Engineer: The target is a STAS/SEC14 domain-containing protein from Oceanospirillaceae: MAYSVVKDGEGIISVTYKDKVDLAERYSAVSDACKHIDDIAAVRLLIDVREVVVNMTLNEQKTFGNFLANKYELSEAKVAVLHKSDNNPNQAIDTYAYMQGYHLVEFTDPGEARLWLKGAIA

The starting design is an 80-residue minibinder: RRRRRRRRRRRLLLNSEEFEELEEEEFLEFLEALKEFKEYYKENSGGGGNKEEYREEYRELKEEFREEFKEIQEARKEYQ

This is the structural model for those sequences.
């Protein structure tokens, strides 16, 4: 099991990656997440990478980051990345995506991430 | 912040392949800067400092690198 995608009652789309995840599975997860989008201007994503083992070369991670930054459905998304306190395994993806214009904020606490996505904290 | 501004002076003389190398160097430099920022914050606050201030400073660092990267990409487009 590489990922799961759920949309909760508050409208937050949660993508959880677990164990070994390759580039194709990353694309599939994004495709599934986008199926939950009703309004591009109101997309709130929680990307949980606390238990992921990245099975991608650096070049594949850069490719995926570029893909995120150019995905129209995510162009106005508010994105929280949830990782363990010592390490963000998504760092290369997140950094390259951010450099291409895909804005995201990193968190280590799930409650804080959700408050931020709802606009309750800055 | 002062060091990255001095390094950008060379980009105007680059060909297409050299722009790709500069983009790669900037990406790696960004990753290292993020790692150093996190270590600095951890050492100086014990990891439990003002989270709002941390997030704002981290965002500002990311924006600085994004602006530098954007300038590289714009210069590259002028050569194509």
């Amino acid at each position: 099991m590489a990922y799961s995608v759920v949309k909760d009652g508050e409208g937050i789309i949660s993508v959880t990656y677990k164990d070994k995840v390759d580039l194709a599975e990353r694309y599939s997860a994004v495709s599934d997440a986008c199926k939950h989008i009703d309004d591009i201007a109101a997309v709130r994503l929680l990307i949980d990478v606390r238990e992921v083992v990245v099975n991608m070369t650096l070049n594949e991670q850069k490719t995926f980051g570029n893909f995120l930054a150019n995905k129209y459905e995510l162009s106005e998304a508010k994105v929280a990345v949830l990782h363990k306190s010592d390490n963000n395994p998504n760092q290369a993806i997140d950094t390259y995506a951010y450099m291409q214009g895909y804005h995201l904020v990193e968190f280590t606490d799930p409650g804080e991430a959700r408050l931020w996505l709802k606009g309750a904290i800055a | 912040r002062r060091r990255r501004r001095r390094r950008r002076r060379r980009r105007l003389l680059l060909n297409s392949e050299e722009f790709e190398e500069l983009e790669e160097e900037e990406f790696l430099e960004f990753l290292e800067a993020l790692k150093e920022f996190k270590e600095y914050y951890k050492e100086n606050s014990g990891g439990g400092g003002n989270k709002e201030e941390y997030r704002e400073e981290y965002r500002e660092l990311k924006e600085e690198f994004r602006e530098e990267f954007k300038e590289i990409q714009e210069a590259r487009k002028e050569y194509q």

How does it sit on the target?

Analyst: All structures and binding outcomes here are computed predictions, not measurements. Two binder helices make the contact. On helix 1, Phe27, Phe30 and Leu31 lie against a helical patch that includes target Gln91, Thr95 and Met99. Helix 2 runs from target Glu112 and Glu106 across to Tyr98 and Gln100. This design is our template, and each mutant is compared with the template until a better one takes its place.

Engineer: On helix 2, Arg55 rests on target Phe107 and forms a salt bridge with Glu112. What happens to binding with Arg55 to Tyr?

Analyst: It likely goes down. The mutant cannot be placed reliably, so its contacts are unknown. Losing the charge pair may contribute, or the rigid ring may fit poorly.

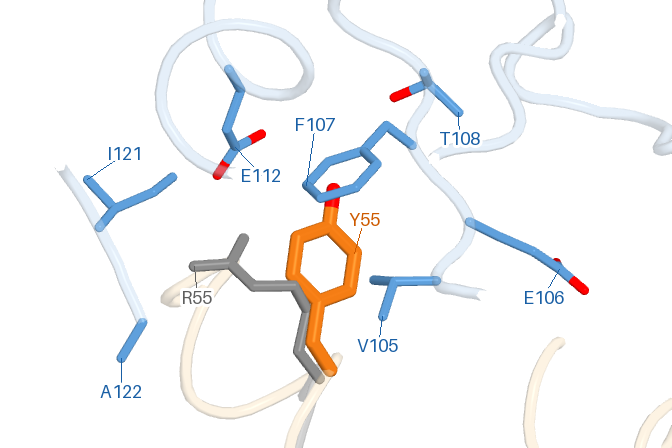
Arg55 to Tyr overlaid on the template's pose near target Phe107 and Glu112, with the old side chain gray, the new one orange and target residues blue. These views use one predicted model apiece and draw its polar contacts as dashes; the discussion ignores those that don't recur across predictions.

Engineer: Phe69, further along that helix, lies against target Met99 and Gln100. Predict the consequence of Phe69 to Asn.

Analyst: Probably weaker engagement. No dependable pose emerges, but a small polar amide would presumably cover the target's methionine less well than a phenyl ring.

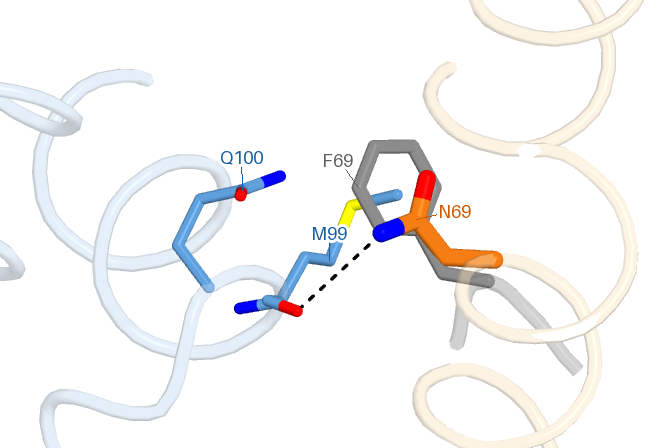
Phe69 to Asn beside target Met99 and Gln100.

Engineer: Phe27 on helix 1 sits among target Leu58, Lys62, Ala92, Thr95, Tyr96 and Met99. Does Phe27 to Met favour or disfavour binding?

Analyst: It is predicted to do neither, so Phe stays. Methionine may be a passable hydrophobic substitute, though its placement is uncertain.

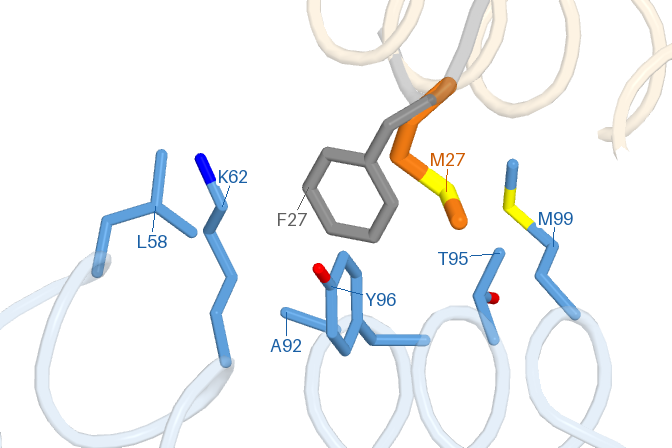
Phe27 to Met overlaid on the template's pose, among target Leu58, Ala92, Thr95 and Tyr96.

Engineer: Lys38 on helix 1 hydrogen-bonds to target Gln91 and pairs with Glu106. Tyr58 on helix 2 touches and hydrogen-bonds to that same glutamate. What happens with Lys38 to Glu plus Tyr58 to Trp?

Analyst: Binding likely goes down, and the pose is unclear. One swap puts a negative charge near target Glu106 and the other removes a hydroxyl that bonded to it, so either could be responsible.

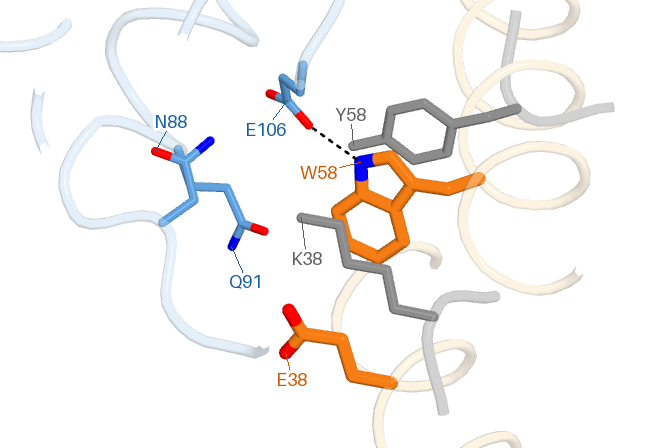
Lys38 to Glu and Tyr58 to Trp near target Asn88, Gln91 and Glu106.

Engineer: Arg66 on helix 2 lies over target Tyr98 and Met99 and hydrogen-bonds to His103, while binder Phe69 covers target Met99 and Gln100. Predict the effect of Arg66 to Met with Phe69 to Leu.

Analyst: Probably weaker engagement, with no trustworthy structure to inspect. Methionine lacks arginine's hydrogen-bond donors and leucine offers less surface than phenylalanine, but their effects cannot be separated.

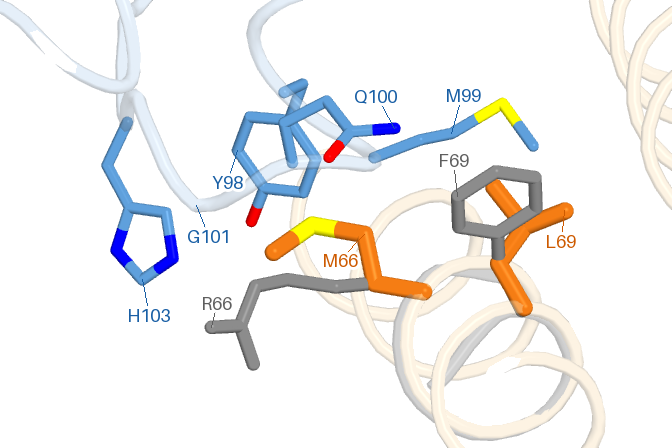
Arg66 to Met and Phe69 to Leu overlaid on the template's pose, by target Tyr98, Met99, Gln100 and His103.

Engineer: Lys51 on helix 2 pairs with target Glu112. Comment on Lys51 to Glu combined with Arg66 to His, at the position over target Tyr98 and Met99.

Analyst: The pair is expected to disfavour binding. The new contacts are unresolved. Repulsion from target Glu112 and histidine's shorter reach are both plausible causes.

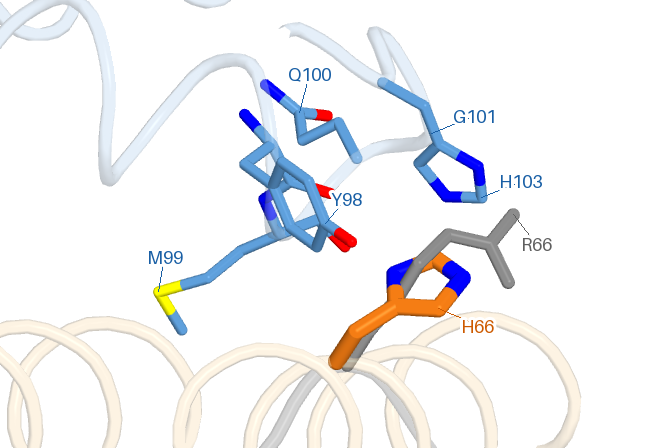
Arg66 to His near target Tyr98, Met99 and His103.

Engineer: Arg59 on helix 2 only grazes target Tyr98. What happens to binding with Arg59 to His?

Analyst: It likely stays put, and the swap is not kept. Histidine also just brushes that tyrosine, while binder Leu34 gains contact with target Thr95. Position 59 seems too peripheral for this change to matter.

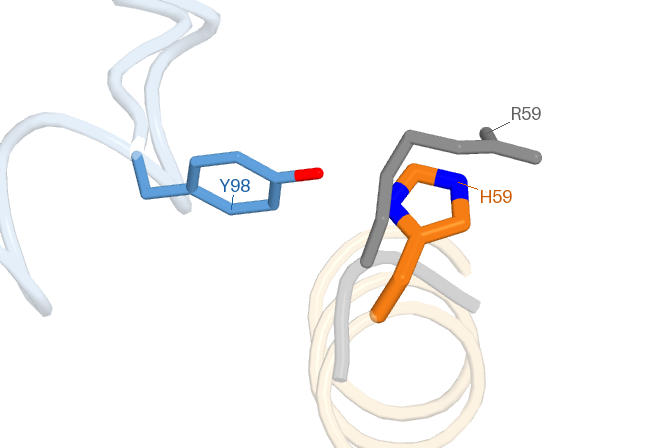
Arg59 to His beside target Tyr98.

Engineer: Glu63, a turn further on, leans on target Tyr98 and hydrogen-bonds to it. Predict the consequence of Glu63 to Pro.

Analyst: Probably weaker engagement. There is no reliable pose, but proline cannot make that side-chain bond and tends to disrupt helices, which could disturb neighbouring contacts too.

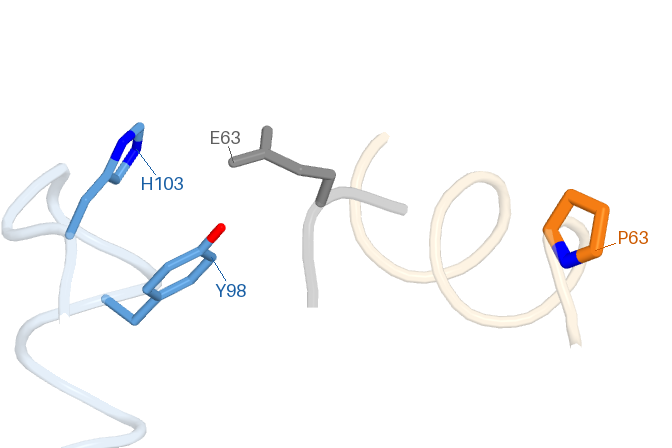
Glu63 to Pro overlaid on the template's pose, near target Tyr98 and His103.

Engineer: Leu34 on helix 1 makes only glancing contact with target Gln91 and Thr95. Does Leu34 to Met favour binding or disfavour it?

Analyst: Neither, by prediction, so the template stands. The methionine's position is uncertain, but a longer, more flexible chain apparently adds nothing here.

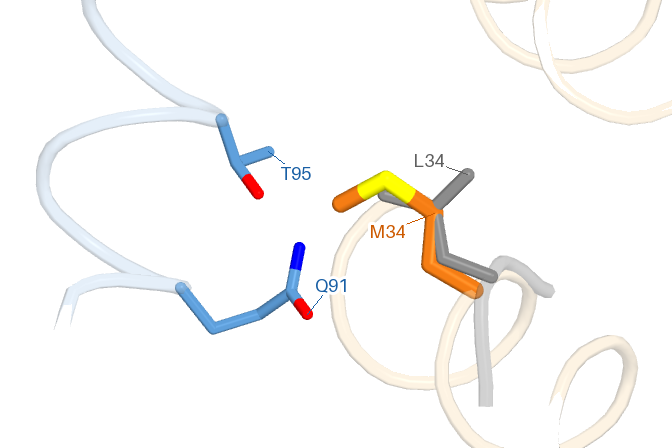
Leu34 to Met near target Gln91 and Thr95.

Engineer: Back to binder Arg66, with its contacts to target Tyr98, Met99 and His103. What happens with Arg66 to Trp alone?

Analyst: Binding likely goes down. Without a settled pose I can only infer that this spot suits a long, flexible, charged hydrogen-bond donor better than a bulky ring.

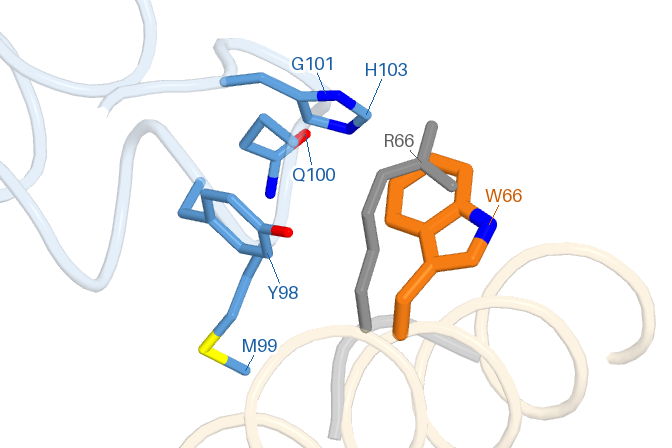
Arg66 to Trp overlaid on the template's pose, by target Tyr98, Met99 and His103.

Engineer: Binder Phe27 occupies the pocket around target Ala92 and Tyr96, and binder Arg55 meets target Phe107 and Glu112. Predict the result of Phe27 to Ile with Arg55 to Val.

Analyst: Probably no change in engagement, and neither swap is kept. No dependable contacts are available to explain it. The Arg55 salt bridge may be dispensable, which would point to the ring as tyrosine's problem, or these two swaps may offset each other.

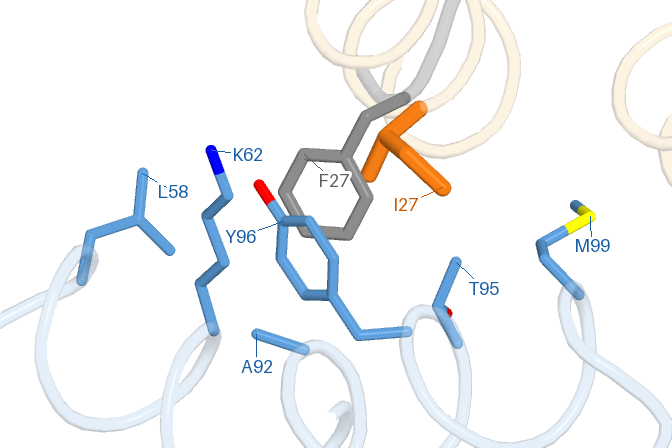
Phe27 to Ile among target Leu58, Ala92, Thr95 and Tyr96.

Engineer: Binder Phe27 still touches target Leu58, Lys62, Ala92, Thr95, Tyr96 and Met99. Comment on Phe27 to Trp.

Analyst: It is predicted to favour binding strongly, and this mutant becomes the template. Tryptophan keeps those contacts and adds hydrogen bonds to target Thr95 and the backbone of Ala92. The larger ring probably fills the pocket better, and it brings an NH donor that Phe, Met and Ile side chains lack.

Elsewhere, binder Leu34 settles against target Gln91, and binder Arg66 reaches target Gly101 and bonds to the Tyr98 backbone. There are losses too: binder Lys38's salt bridge to target Glu106, binder Lys62's bond to the backbone of target Leu104, and binder Glu63's packing against target Tyr98.

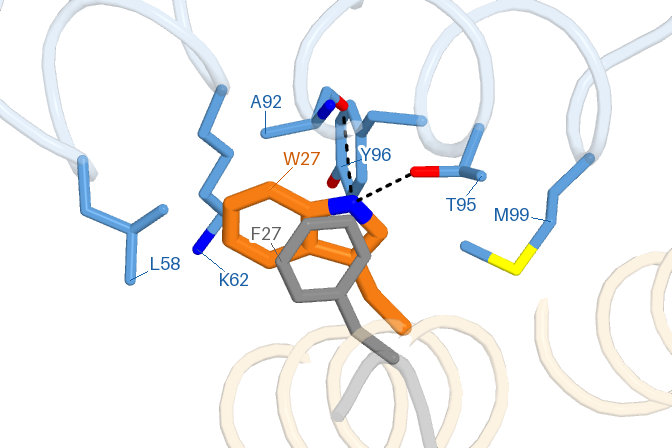
Phe27 to Trp among target Leu58, Lys62, Ala92, Thr95, Tyr96 and Met99.

Engineer: Binder Leu34 now rests on target Gln91. What happens to binding with Leu34 to Ile?

Analyst: It likely goes up, and Ile34 joins Trp27 in the template. Isoleucine touches the same glutamine, so the contacts do not explain the gain. Its branching may simply fit better.

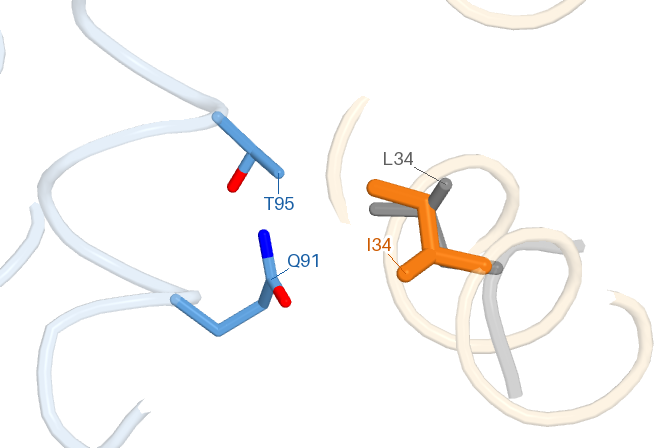
Leu34 to Ile near target Gln91 and Thr95.

Engineer: Glu24 on helix 1 forms a salt bridge with target Lys62. Predict the consequence of Glu24 to Asp.

Analyst: Probably no change in engagement, so Glu24 remains. Aspartate keeps the bridge, and binder Glu20 also pairs with that lysine. Either length of acidic side chain seems to serve.

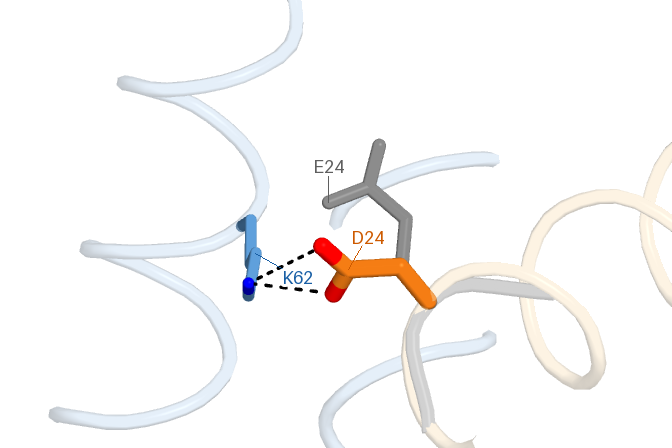
Glu24 to Asp beside target Lys62.

Engineer: In this template, binder Arg55 pairs with target Glu112. Binder Arg66 contacts target Tyr98, Met99 and Gly101 and bonds to the backbones of Tyr98 and Tyr102. Does Arg55 to Tyr with Arg66 to Val favour or disfavour binding?

Analyst: It is predicted to disfavour binding severely, leaving no credible pose. Valine's side chain cannot make those backbone bonds, but Arg55 to Tyr was already unfavourable on the starting design, so both swaps may contribute.

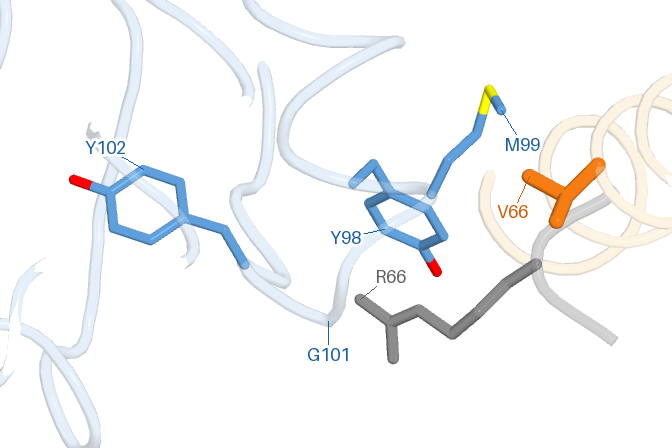
Arg66 to Val near target Tyr98, Met99, Gly101 and Tyr102.

Engineer: Binder Tyr58 lies against target Glu106 and hydrogen-bonds to it. What happens with Tyr58 to Lys?

Analyst: Binding likely drops sharply, even though the lysine forms a salt bridge with that glutamate. A flexible charge pair apparently cannot replace the ring's packing and well-placed hydroxyl. That would also fit the earlier mutant with tryptophan here, though it carried a second swap.

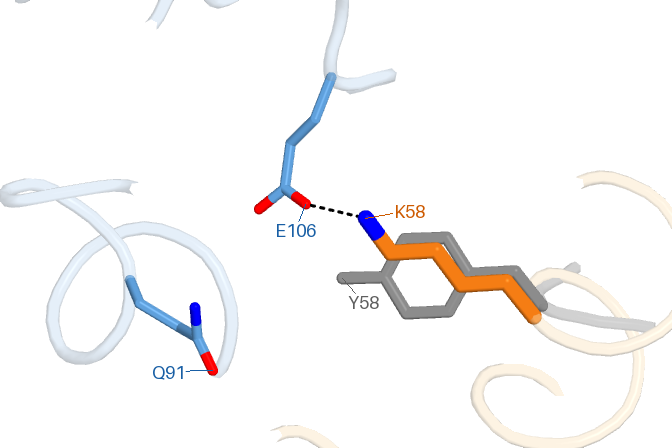
Tyr58 to Lys near target Gln91 and Glu106.

Engineer: On helix 1, Glu26 hardly reaches target Met99, while Phe30 presses on target Thr95, Tyr98 and Met99. Predict the consequence of Glu26 to Leu with Phe30 to Ala.

Analyst: Probably stronger engagement, and both swaps enter the template. Leu26 packs against target Met99, while Ala30 only skims Thr95 and Met99. Binder Ile34 gains contact with target Thr95 and binder Lys62 pairs with target Glu106, though Trp27 loses its hydrogen bond to target Thr95. Leucine may take over covering the methionine while alanine makes room, but neither swap can be credited alone.

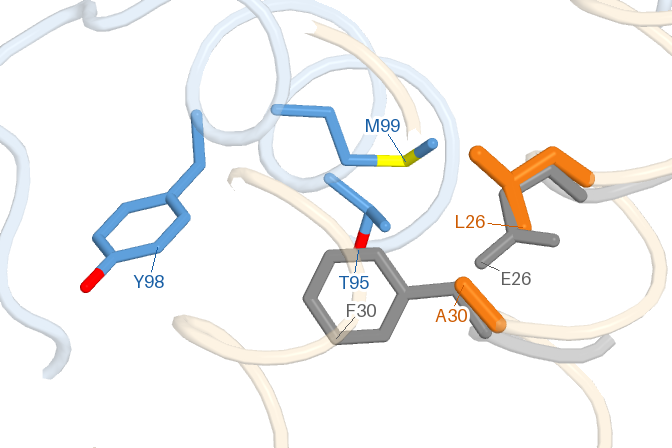
Glu26 to Leu and Phe30 to Ala by target Thr95, Tyr98 and Met99.

Engineer: Which design comes out best overall?

Analyst: The one carrying Glu26 to Leu, Phe27 to Trp, Phe30 to Ala and Leu34 to Ile, all on helix 1. It is predicted to bind far better than the start, and its interface is modelled with confidence. Its sequence is: RRRRRRRRRRRLLLNSEEFEELEEELWLEALEAIKEFKEYYKENSGGGGNKEEYREEYRELKEEFREEFKEIQEARKEYQ

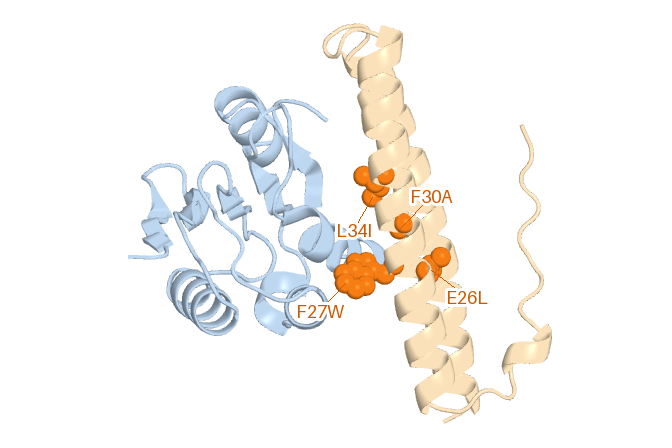
The whole final complex, with the target pale blue, the binder pale orange and side chains that differ from the start as orange spheres.

Engineer: So what does this target want from a binder?

Analyst: On helix 1, the predictions favour well-fitted hydrophobic side chains. The clearest preference is tryptophan at 27, filling the pocket around target Leu58 and Tyr96 and bonding to the Ala92 backbone. Leu31 and Ile34 cover target Gln91 and Thr95, and Leu26 with Ala30 is favoured as a pair near target Met99. At binder position 24, either acid can meet target Lys62.

On helix 2, they favour keeping the original residues: Tyr58 against target Glu106, Glu63 against target Tyr98, Arg66 bonding to the target backbone, and Phe69 over target Met99 and Gln100. Binder Lys38, Lys51, Arg55 and Lys62 supply positive charge opposite target Glu106 and Glu112, although none of those bridges is shown to be essential.

The predictions argue against proline at 63, a small polar residue at 69, tyrosine at 55 and replacing Arg66. Acids at 38 and 51 also look unwise, though that evidence comes only from paired swaps. Finally, avoid trading Tyr58 for lysine, where predicted binding falls steeply despite a new salt bridge.